A nanobody against a tail attachment protein

A leucine sits on a helix of the tail attachment protein, with side chains from the starting nanobody's CDR1 and CDR2 gathered around it. Beside the helix lies a sheet, where CDR3 meets both nonpolar and charged residues.

The target sequence: MVDFAEIADLIADTVADEGLGETVVLTTVTAGTYDPATGLTTPSTTTASVQATIEEYEGAELIAGLGAAGDKKVSIPAAQLSAAPKPTDKVTVATIVYAVVSVRTERAGGVDLLYVLQCRKA

The starting nanobody: EVQLQESGGGLVQAGGSLRLSCAASGSTSSILLMGWYRQAPGKQREVVAVINISGKPIYVDSVKGRFTISRDNAKNTVYLQMNSLKPEDTAVYYCNVIYLGGGFSFEWGKGTLVTVSS

Here is the predicted structure of the unmutated complex.
Amino acid sequence: MVDFAEIADLIADTVADEGLGETVVLTTVTAGTYDPATGLTTPSTTTASVQATIEEYEGAELIAGLGAAGDKKVSIPAAQLSAAPKPTDKVTVATIVYAVVSVRTERAGGVDLLYVLQCRKA
Amino acid sequence: EVQLQESGGGLVQAGGSLRLSCAASGSTSSILLMGWYRQAPGKQREVVAVINISGKPIYVDSVKGRFTISRDNAKNTVYLQMNSLKPEDTAVYYCNVIYLGGGFSFEWGKGTLVTVSS
Repeated sequence: MVDFAEIADLIADTVADEGLGETVVLTTVTAGTYDPATGLTTPSTTTASVQATIEEYEGAELIAGLGAAGDKKVSIPAAQLSAAPKPTDKVTVATIVYAVVSVRTERAGGVDLLYVLQCRKA
Repeated sequence: EVQLQESGGGLVQAGGSLRLSCAASGSTSSILLMGWYRQAPGKQREVVAVINISGKPIYVDSVKGRFTISRDNAKNTVYLQMNSLKPEDTAVYYCNVIYLGGGFSFEWGKGTLVTVSS
């Protein structure tokens, strides 16, 4: 039986193997815990390097309000991540850091296949 | 939006062959994956075969060695050659595409009915 996890893997492999993507860094910020020794709460970050495709929003998408001029559409094959990205995350493309405005998840058969992130320069 | 048109179904005796076609049209960039799904009466829709842009296929075990998926990237068309057909292959067959830009289409057109008689 083919399961959708195998299809998710094929999506990730295709983007990487066919040279369709580039490396981006997803940064997740987690709220810290209070440290009574210092009196401070320090947030923590984690990063993941993934292959993703990068596109601009096109005229029809801009007219429909799906993105704004200058936004990037960052498509991440889901098999590379253990959890969906969130609007509190950051995406770094080369040296430029973007805020995640929205995340759309493409799912089938209970499996995440692709995350499509609307990214805006911070 | 991508539009999908399936064709090639019909009635065939067990042991026979059919070839399904699905053409994708509309405003798309490169189509990453193309696939065939099927749904028999009273059952959930299942994956039959999927093929990526370079021609790497995945098949459900029950069709391996009997079905061959192929694609023509110039025509954005996927084919399913179905040989040695069995009554359990009877179903409505649907195609699907995934393309760059984050579109994942499970737009189920009418599908194409394949009936395999014993």

All structures and binding outcomes here are computed predictions, not measurements. Residues are numbered sequentially along each chain, not by an antibody scheme. Each round alters the template, the best design so far. Substituted residues are always the binder's, and the partners they touch are the target's.

Round 1 makes Leu33→Ile in CDR1 and Phe104→Met in CDR3. Leu33 rests on the helix at Leu10 and Ile11, and Phe104 on the sheet at Glu106, Ala108 and Leu113. The variant's affinity is estimated to be close to the template's, and the template stays. The pose shifts: Ile33 keeps the same partners, Met104 moves to Leu114, and the binder's Phe106 takes over Glu106 and Leu113, which may compensate.

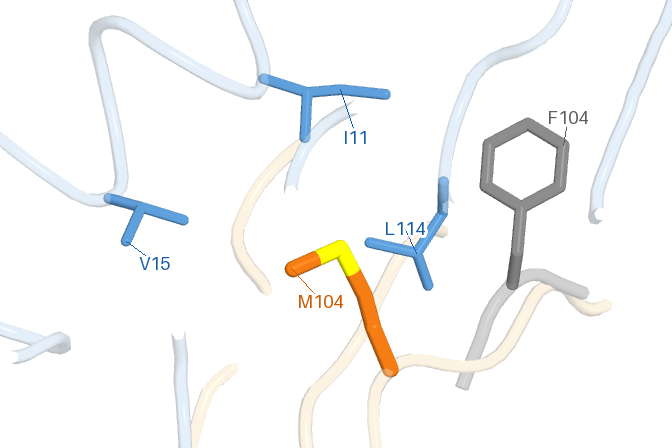
Phe104→Met near target Ile11, Val15 and Leu114, with the old side chain gray, the new one orange and target residues blue. Only one of the repeated predictions is pictured each time, with dashes for its possible hydrogen bonds; a bond that most other predictions lack is treated as absent in the text.

Round 2 combines Gly101→Arg with Phe104→Tyr. Gly101 makes a backbone hydrogen bond to Lys73, and Phe104 lies on the sheet as before. With these in the binder, predicted affinity holds, and neither is kept. Arg101 finds no lasting partner, while Tyr104 turns to Ile11 and Leu114, apparently an even trade.

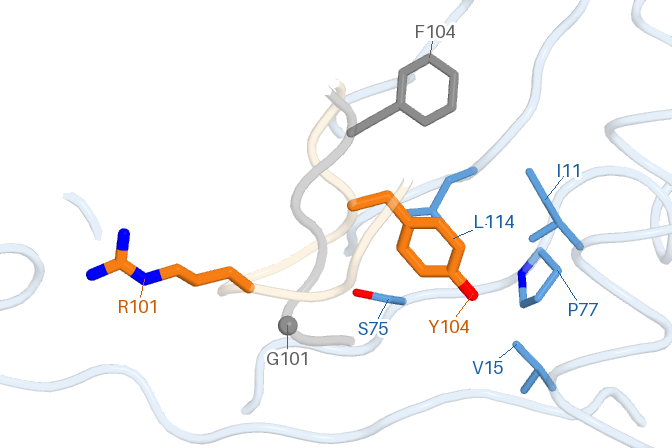
Phe104→Tyr and Gly101→Arg with target Ile11, Val15, Ser75, Pro77 and Leu114.

Round 3 makes Ile53→His and Ile58→Tyr in CDR2. Ile53 touches Glu18, and Ile58 touches Val2, Glu6 and Leu10. The expected effect on affinity is strongly detrimental. The complex cannot be placed reliably, so contacts offer no explanation and neither substitution can be singled out.

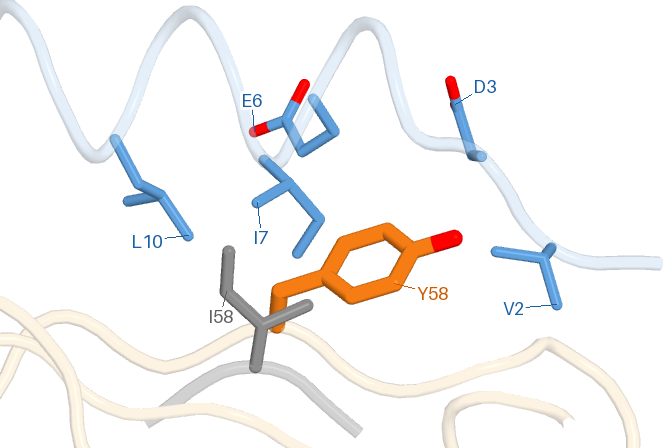
Ile58→Tyr with target Val2, Asp3, Glu6, Ile7 and Leu10.

Round 4 pairs Tyr59→Thr with Gly102→Tyr. Tyr59 grazes Val2, and Gly102 grazes Arg104 and Glu106. Affinity is estimated to be lower than the template's. Thr59 makes no persistent contact, and Tyr102 only brushes Glu55, Glu61 and Lys73. The loop may be giving up glycine's flexibility for little return.

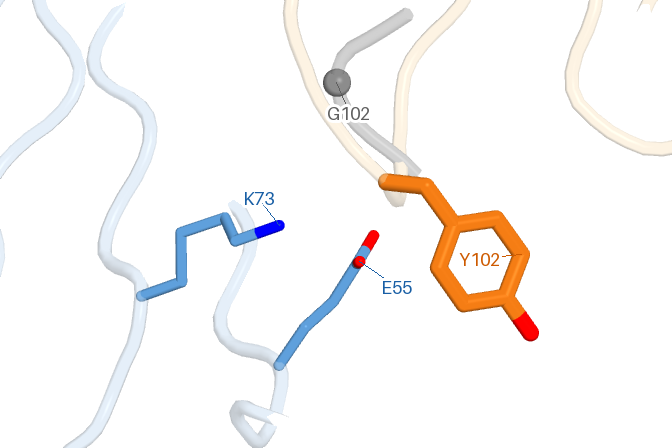
Gly102→Tyr with target Glu55 and Lys73.

Round 5 tries Phe104→Leu alone, replacing the ring that lies against Glu106, Ala108 and Leu113. Predicted affinity rises, and this variant becomes the template. Leu104 meets Ile11, Leu113 and Leu114, a nonpolar patch spanning helix and sheet. Methionine and tyrosine each reach only part of it, so the compact, branched leucine probably fits better.

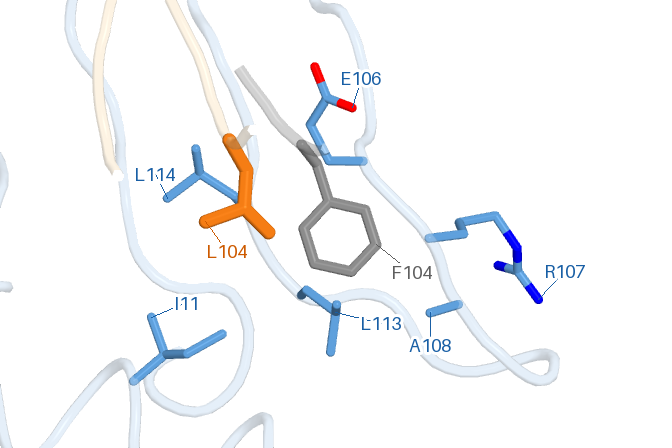
Phe104→Leu with target Ile11, Glu106, Ala108, Leu113 and Leu114.

Round 6 makes Ile58→Phe, where the isoleucine now nestles against Glu6, Ile7 and Leu10. The expected effect on affinity is detrimental. Phe58 touches Val2 and Leu10, and the binder's Asn52 loses its hydrogen bond to target Thr14. The ring seems to unsettle CDR2 along the helix.

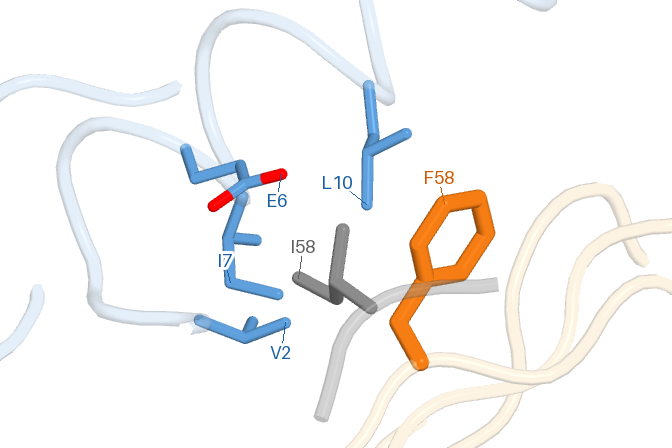
Ile58→Phe with target Val2, Glu6, Ile7 and Leu10.

Round 7 makes Ser54→Gly, removing a serine that hydrogen bonds to Glu18. Affinity is estimated to be about level with the template's, which stays. Gly54 only skims Glu18. The bond probably adds little, as is common where water can replace a polar partner.

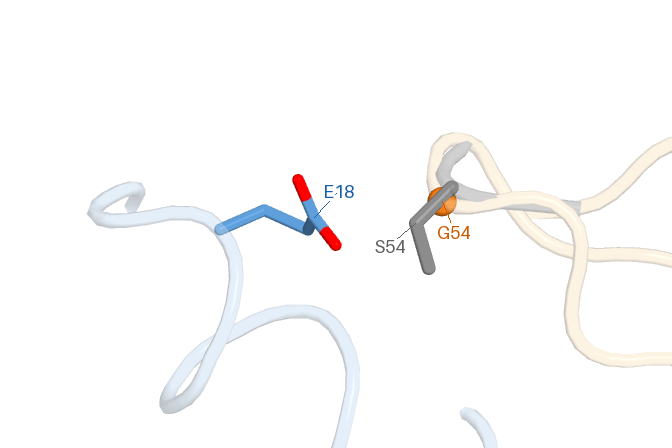
Ser54→Gly with target Glu18.

Round 8 combines Leu33→Gly, Leu100→Phe, Gly103→Tyr and Leu104→Arg. Leu33 covers Leu10 and Ile11, Leu100 meets Thr53 and Leu114, Gly103 skims the sheet, and Leu104 fills its nonpolar patch. With these in place, predicted affinity falls sharply. Tyr103 gains Glu61, Leu66 and a backbone bond to target Arg104, but Gly33 loses the helix, Phe100 keeps only Thr53, and the new arginine leaves the patch. Lost nonpolar burial is a likely cause.

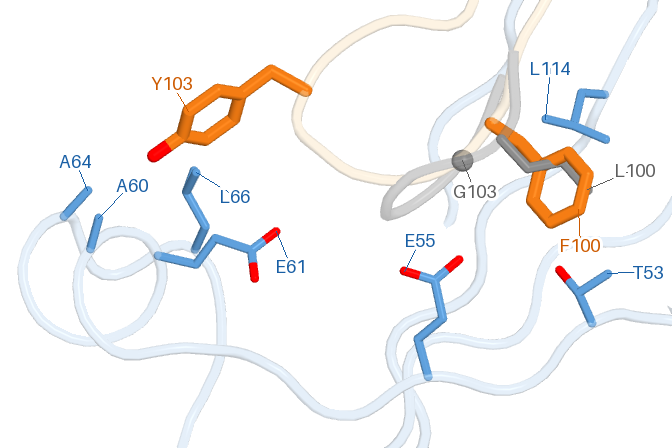
Gly103→Tyr and Leu100→Phe with target Thr53, Glu55, Glu61, Leu66 and Leu114.

Round 9 joins Ile58→Phe to Gly103→Leu. Ile58 sits on the helix, and Gly103 lightly touches Arg104, Glu106, Leu114 and Val116. The expected effect on affinity is severely detrimental, and no dependable pose emerges. Phe58 alone costs less, which suggests that Leu103 adds to the harm.

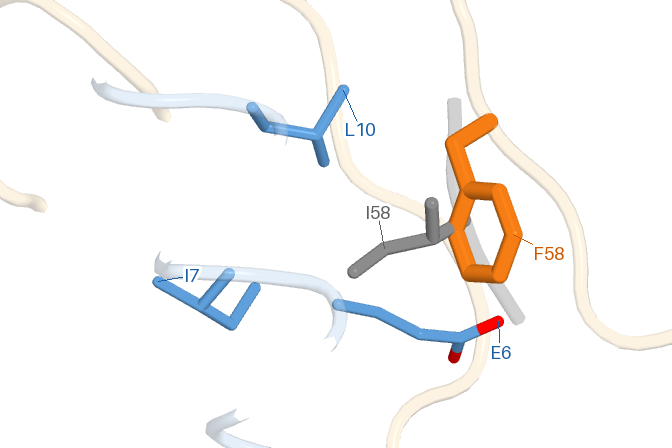
Ile58→Phe with target Glu6, Ile7 and Leu10.

Round 10 makes Gly102→Gln. In this template the glycine's backbone hydrogen bonds to Glu55 and Arg104. Affinity is estimated to be below the template's. Gln102 loses those bonds and only brushes Glu55, Glu58, Glu61 and Lys73. As with tyrosine, a side chain here may hinder the loop's close approach to the sheet.

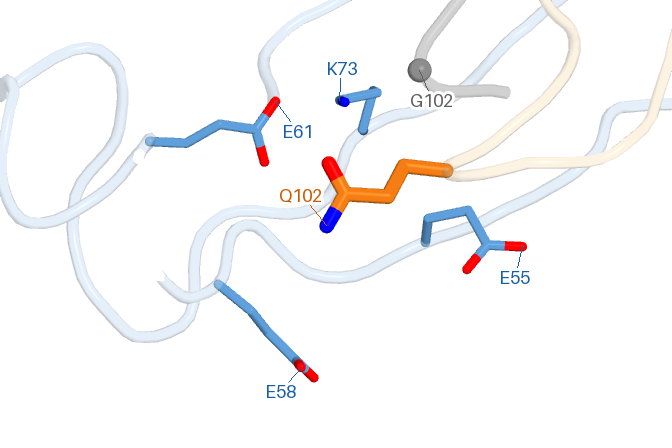
Gly102→Gln with target Glu55, Glu58, Glu61 and Lys73.

Round 11 makes Lys56→Leu in CDR2. The lysine lies across Leu10 and forms a salt bridge with Asp13. With leucine there, predicted affinity drops steeply. Leu56 holds on to neither, and the binder's Asn52 and Ile53 lose Thr14. Lysine probably anchors the loop by offering a nonpolar stem to the leucine and a positive tip to the aspartate.

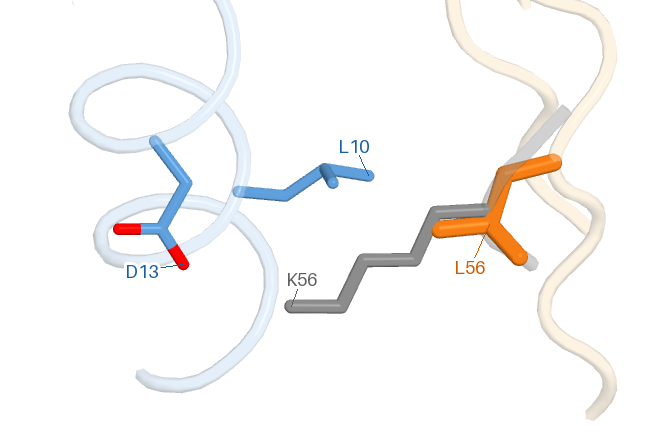
Lys56→Leu with target Leu10 and Asp13.

Round 12 makes Ile58→Met, at the position facing Glu6, Ile7 and Leu10. The expected effect on affinity is strongly detrimental. Met58 touches only Val2. Taken with phenylalanine, this suggests that nonpolar character is not enough and that isoleucine's short, branched shape matters.

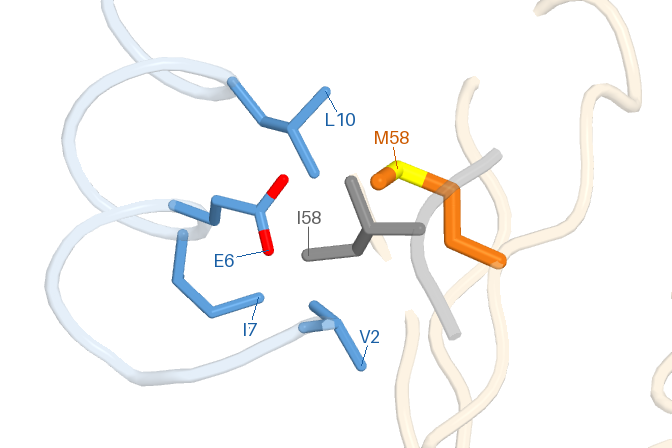
Ile58→Met with target Val2, Glu6, Ile7 and Leu10.

Round 13 pairs Leu32→Ile in CDR1 with Ser54→Gly. Leu32 touches Thr14, and Ser54 bonds to Glu18. Affinity is estimated to be higher than the template's, and both substitutions are carried forward. Ile32 reaches Ile11 as well as Thr14, while Gly54 skims Glu18. Since Gly54 alone is neutral, the isoleucine's broader hold on the helix is the likelier cause.

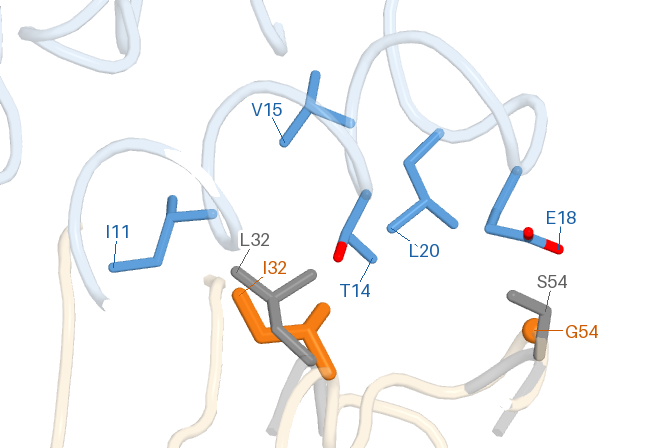
Leu32→Ile and Ser54→Gly with target Ile11, Thr14, Val15, Glu18 and Leu20.

Round 14 makes Ile58→Leu, Tyr59→Trp, Leu100→Ile and Gly103→Lys. Ile58 sits on the helix, Tyr59 has no regular partner, Leu100 touches Leu114, and Gly103 skims the sheet. With these in the binder, predicted affinity falls a long way. Leu58 trades Ile7 for Val2, Ile100 keeps Leu114, and Trp59 and Lys103 make only glancing contacts. The binder's Ile32 also loses Thr14. A poorer fit on the helix is plausible, though no substitution is isolated.

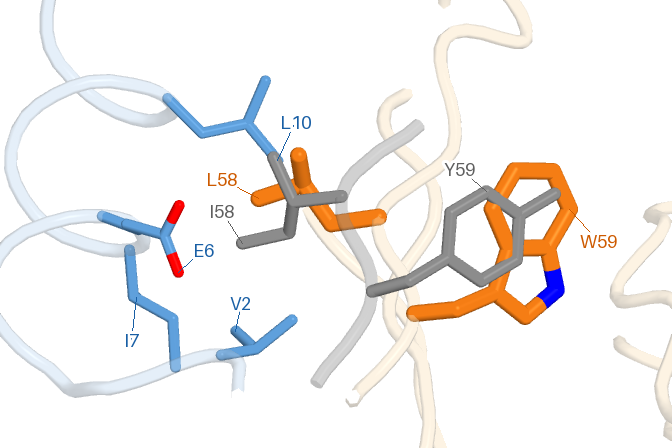
Ile58→Leu and Tyr59→Trp with target Val2, Glu6, Ile7 and Leu10.

Round 15 combines Pro57→Ile with Gly101→Arg. Pro57 makes no lasting contact, and Gly101 now just grazes Glu55. No real effect on affinity is expected, and the template stays. Ile57 likewise finds no partner, and Arg101 forms no salt bridge despite the nearby glutamate. Both positions seem peripheral.

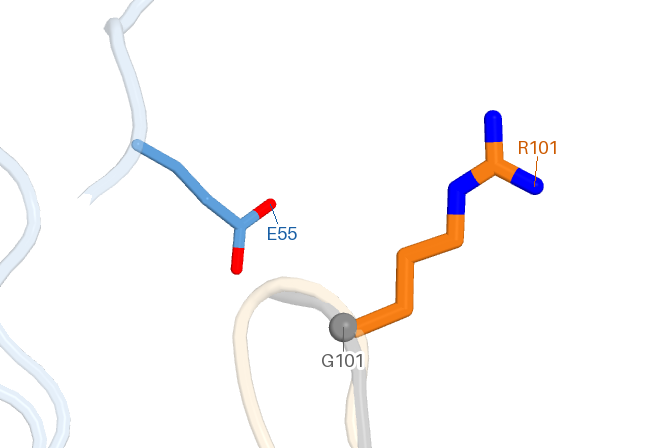
Gly101→Arg with target Glu55.

Round 16 makes Tyr99→Ser, Gly101→Arg, Gly103→His and Phe106→Trp, all in CDR3. Tyr99 has no regular partner, Gly101 grazes Glu55, Gly103 skims the sheet, and Phe106 only brushes Leu113. Affinity is estimated to exceed the template's, and this variant replaces it. Trp106 lies against Phe4, Ala108 and Leu113, while Ser99, Arg101 and His103 touch little or nothing. The binder's Gly102 trades its backbone bond to Arg104 for one to Ser75. The larger indole bridging helix and sheet is an attractive explanation, but the gain belongs to the set.

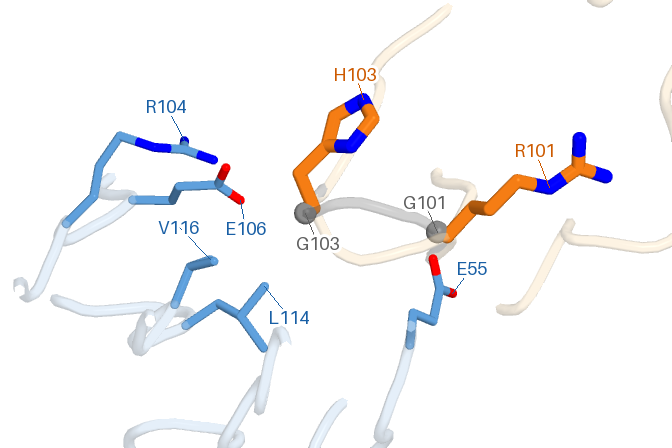
Gly103→His and Gly101→Arg with target Glu55, Arg104, Glu106, Leu114 and Val116.

Round 17 makes Val50→Ile, Leu100→Tyr, Gly102→Leu and Leu104→Ile. Val50 touches Ile7 and Leu10, Leu100 touches Leu114, Gly102 bonds to Glu55 and Ser75, and Leu104 fills its patch while its backbone bonds to Glu106. With these in place, predicted affinity falls sharply. Both isoleucines keep the old partners, and Tyr100 adds Val15, Pro77 and a hydrogen bond to Thr53. Leu102, however, meets Glu55 and Lys73 without the backbone bonds, so losing the glycine may again be part of the cost.

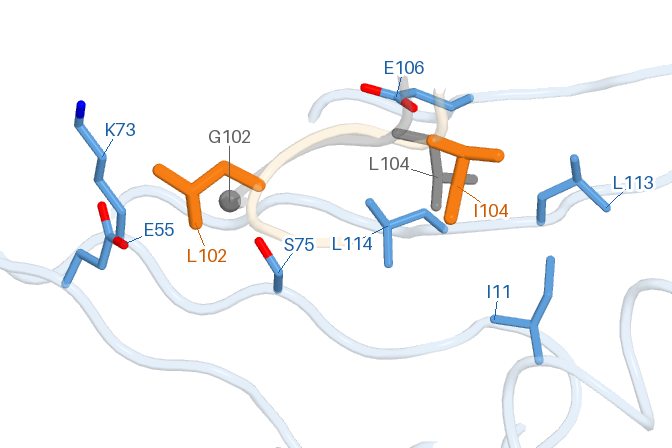
Gly102→Leu and Leu104→Ile with target Ile11, Glu55, Lys73, Ser75, Leu113 and Leu114.

Round 18 makes Gly54→Asp, Tyr59→Phe, Leu100→Phe and Leu104→Ile. Gly54 skims Glu18, Tyr59 has no regular partner, Leu100 touches Leu114, and Leu104 spans Ile11, Leu113 and Leu114. The expected effect on affinity is strongly detrimental. Phe59 grazes Val2 and Phe100 adds Val15 and Thr53, but Ile104 loses Ile11, and Asp54 lands near Asp17 and Glu18. Repulsion between like charges probably contributes.

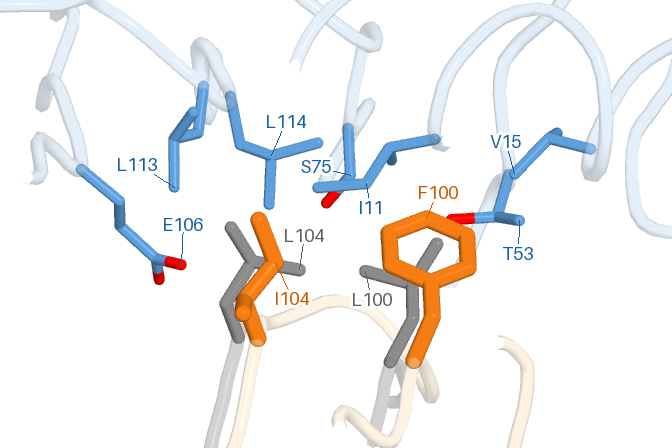
Leu104→Ile and Leu100→Phe with target Ile11, Val15, Thr53, Leu113 and Leu114.

The best design overall comes from round 16, with a confidently modelled interface and predicted affinity far above the start's. It carries Leu32→Ile, Ser54→Gly, Tyr99→Ser, Gly101→Arg, Gly103→His, Phe104→Leu and Phe106→Trp.

Its sequence: EVQLQESGGGLVQAGGSLRLSCAASGSTSSIILMGWYRQAPGKQREVVAVINIGGKPIYVDSVKGRFTISRDNAKNTVYLQMNSLKPEDTAVYYCNVISLRGHLSWEWGKGTLVTVSS

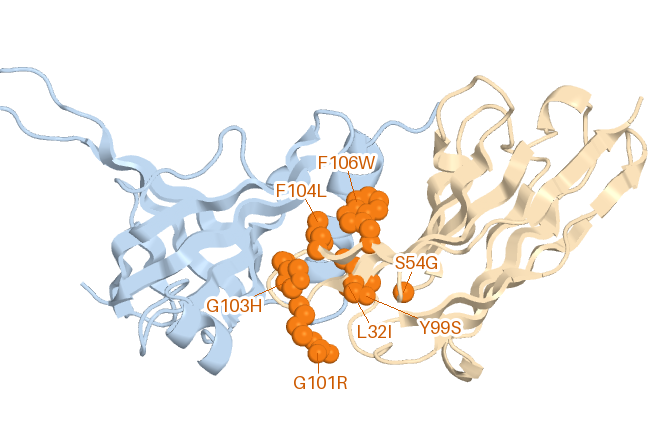
The final complex, with the target pale blue, the binder pale orange and the side chains that differ from the start as orange spheres.

The predictions favor a binder that covers the target's helix, from Ile7 to Thr14, with compact nonpolar side chains: Ile32, Leu33, Val50 and especially Ile58. The binder's Asn52 supplies a hydrogen bond to target Thr14, and its Lys56 a positive charge for Asp13. In CDR3 they favor leucine at 104 for the patch formed by target Ile11, Leu113 and Leu114, and glycine at 102 for backbone bonds to the sheet. Tryptophan at 106 suits target Phe4, Ala108 and Leu113, though it is never tested alone.

The predictions disfavor replacing the binder's Ile58, Lys56 or Gly102. Less certainly, since these changes come only in combinations, they argue against an acid at 54, a ring at 100 and a charge at 104. Added contacts are no guarantee of a predicted gain when the backbone bonds or the fit against the helix suffer.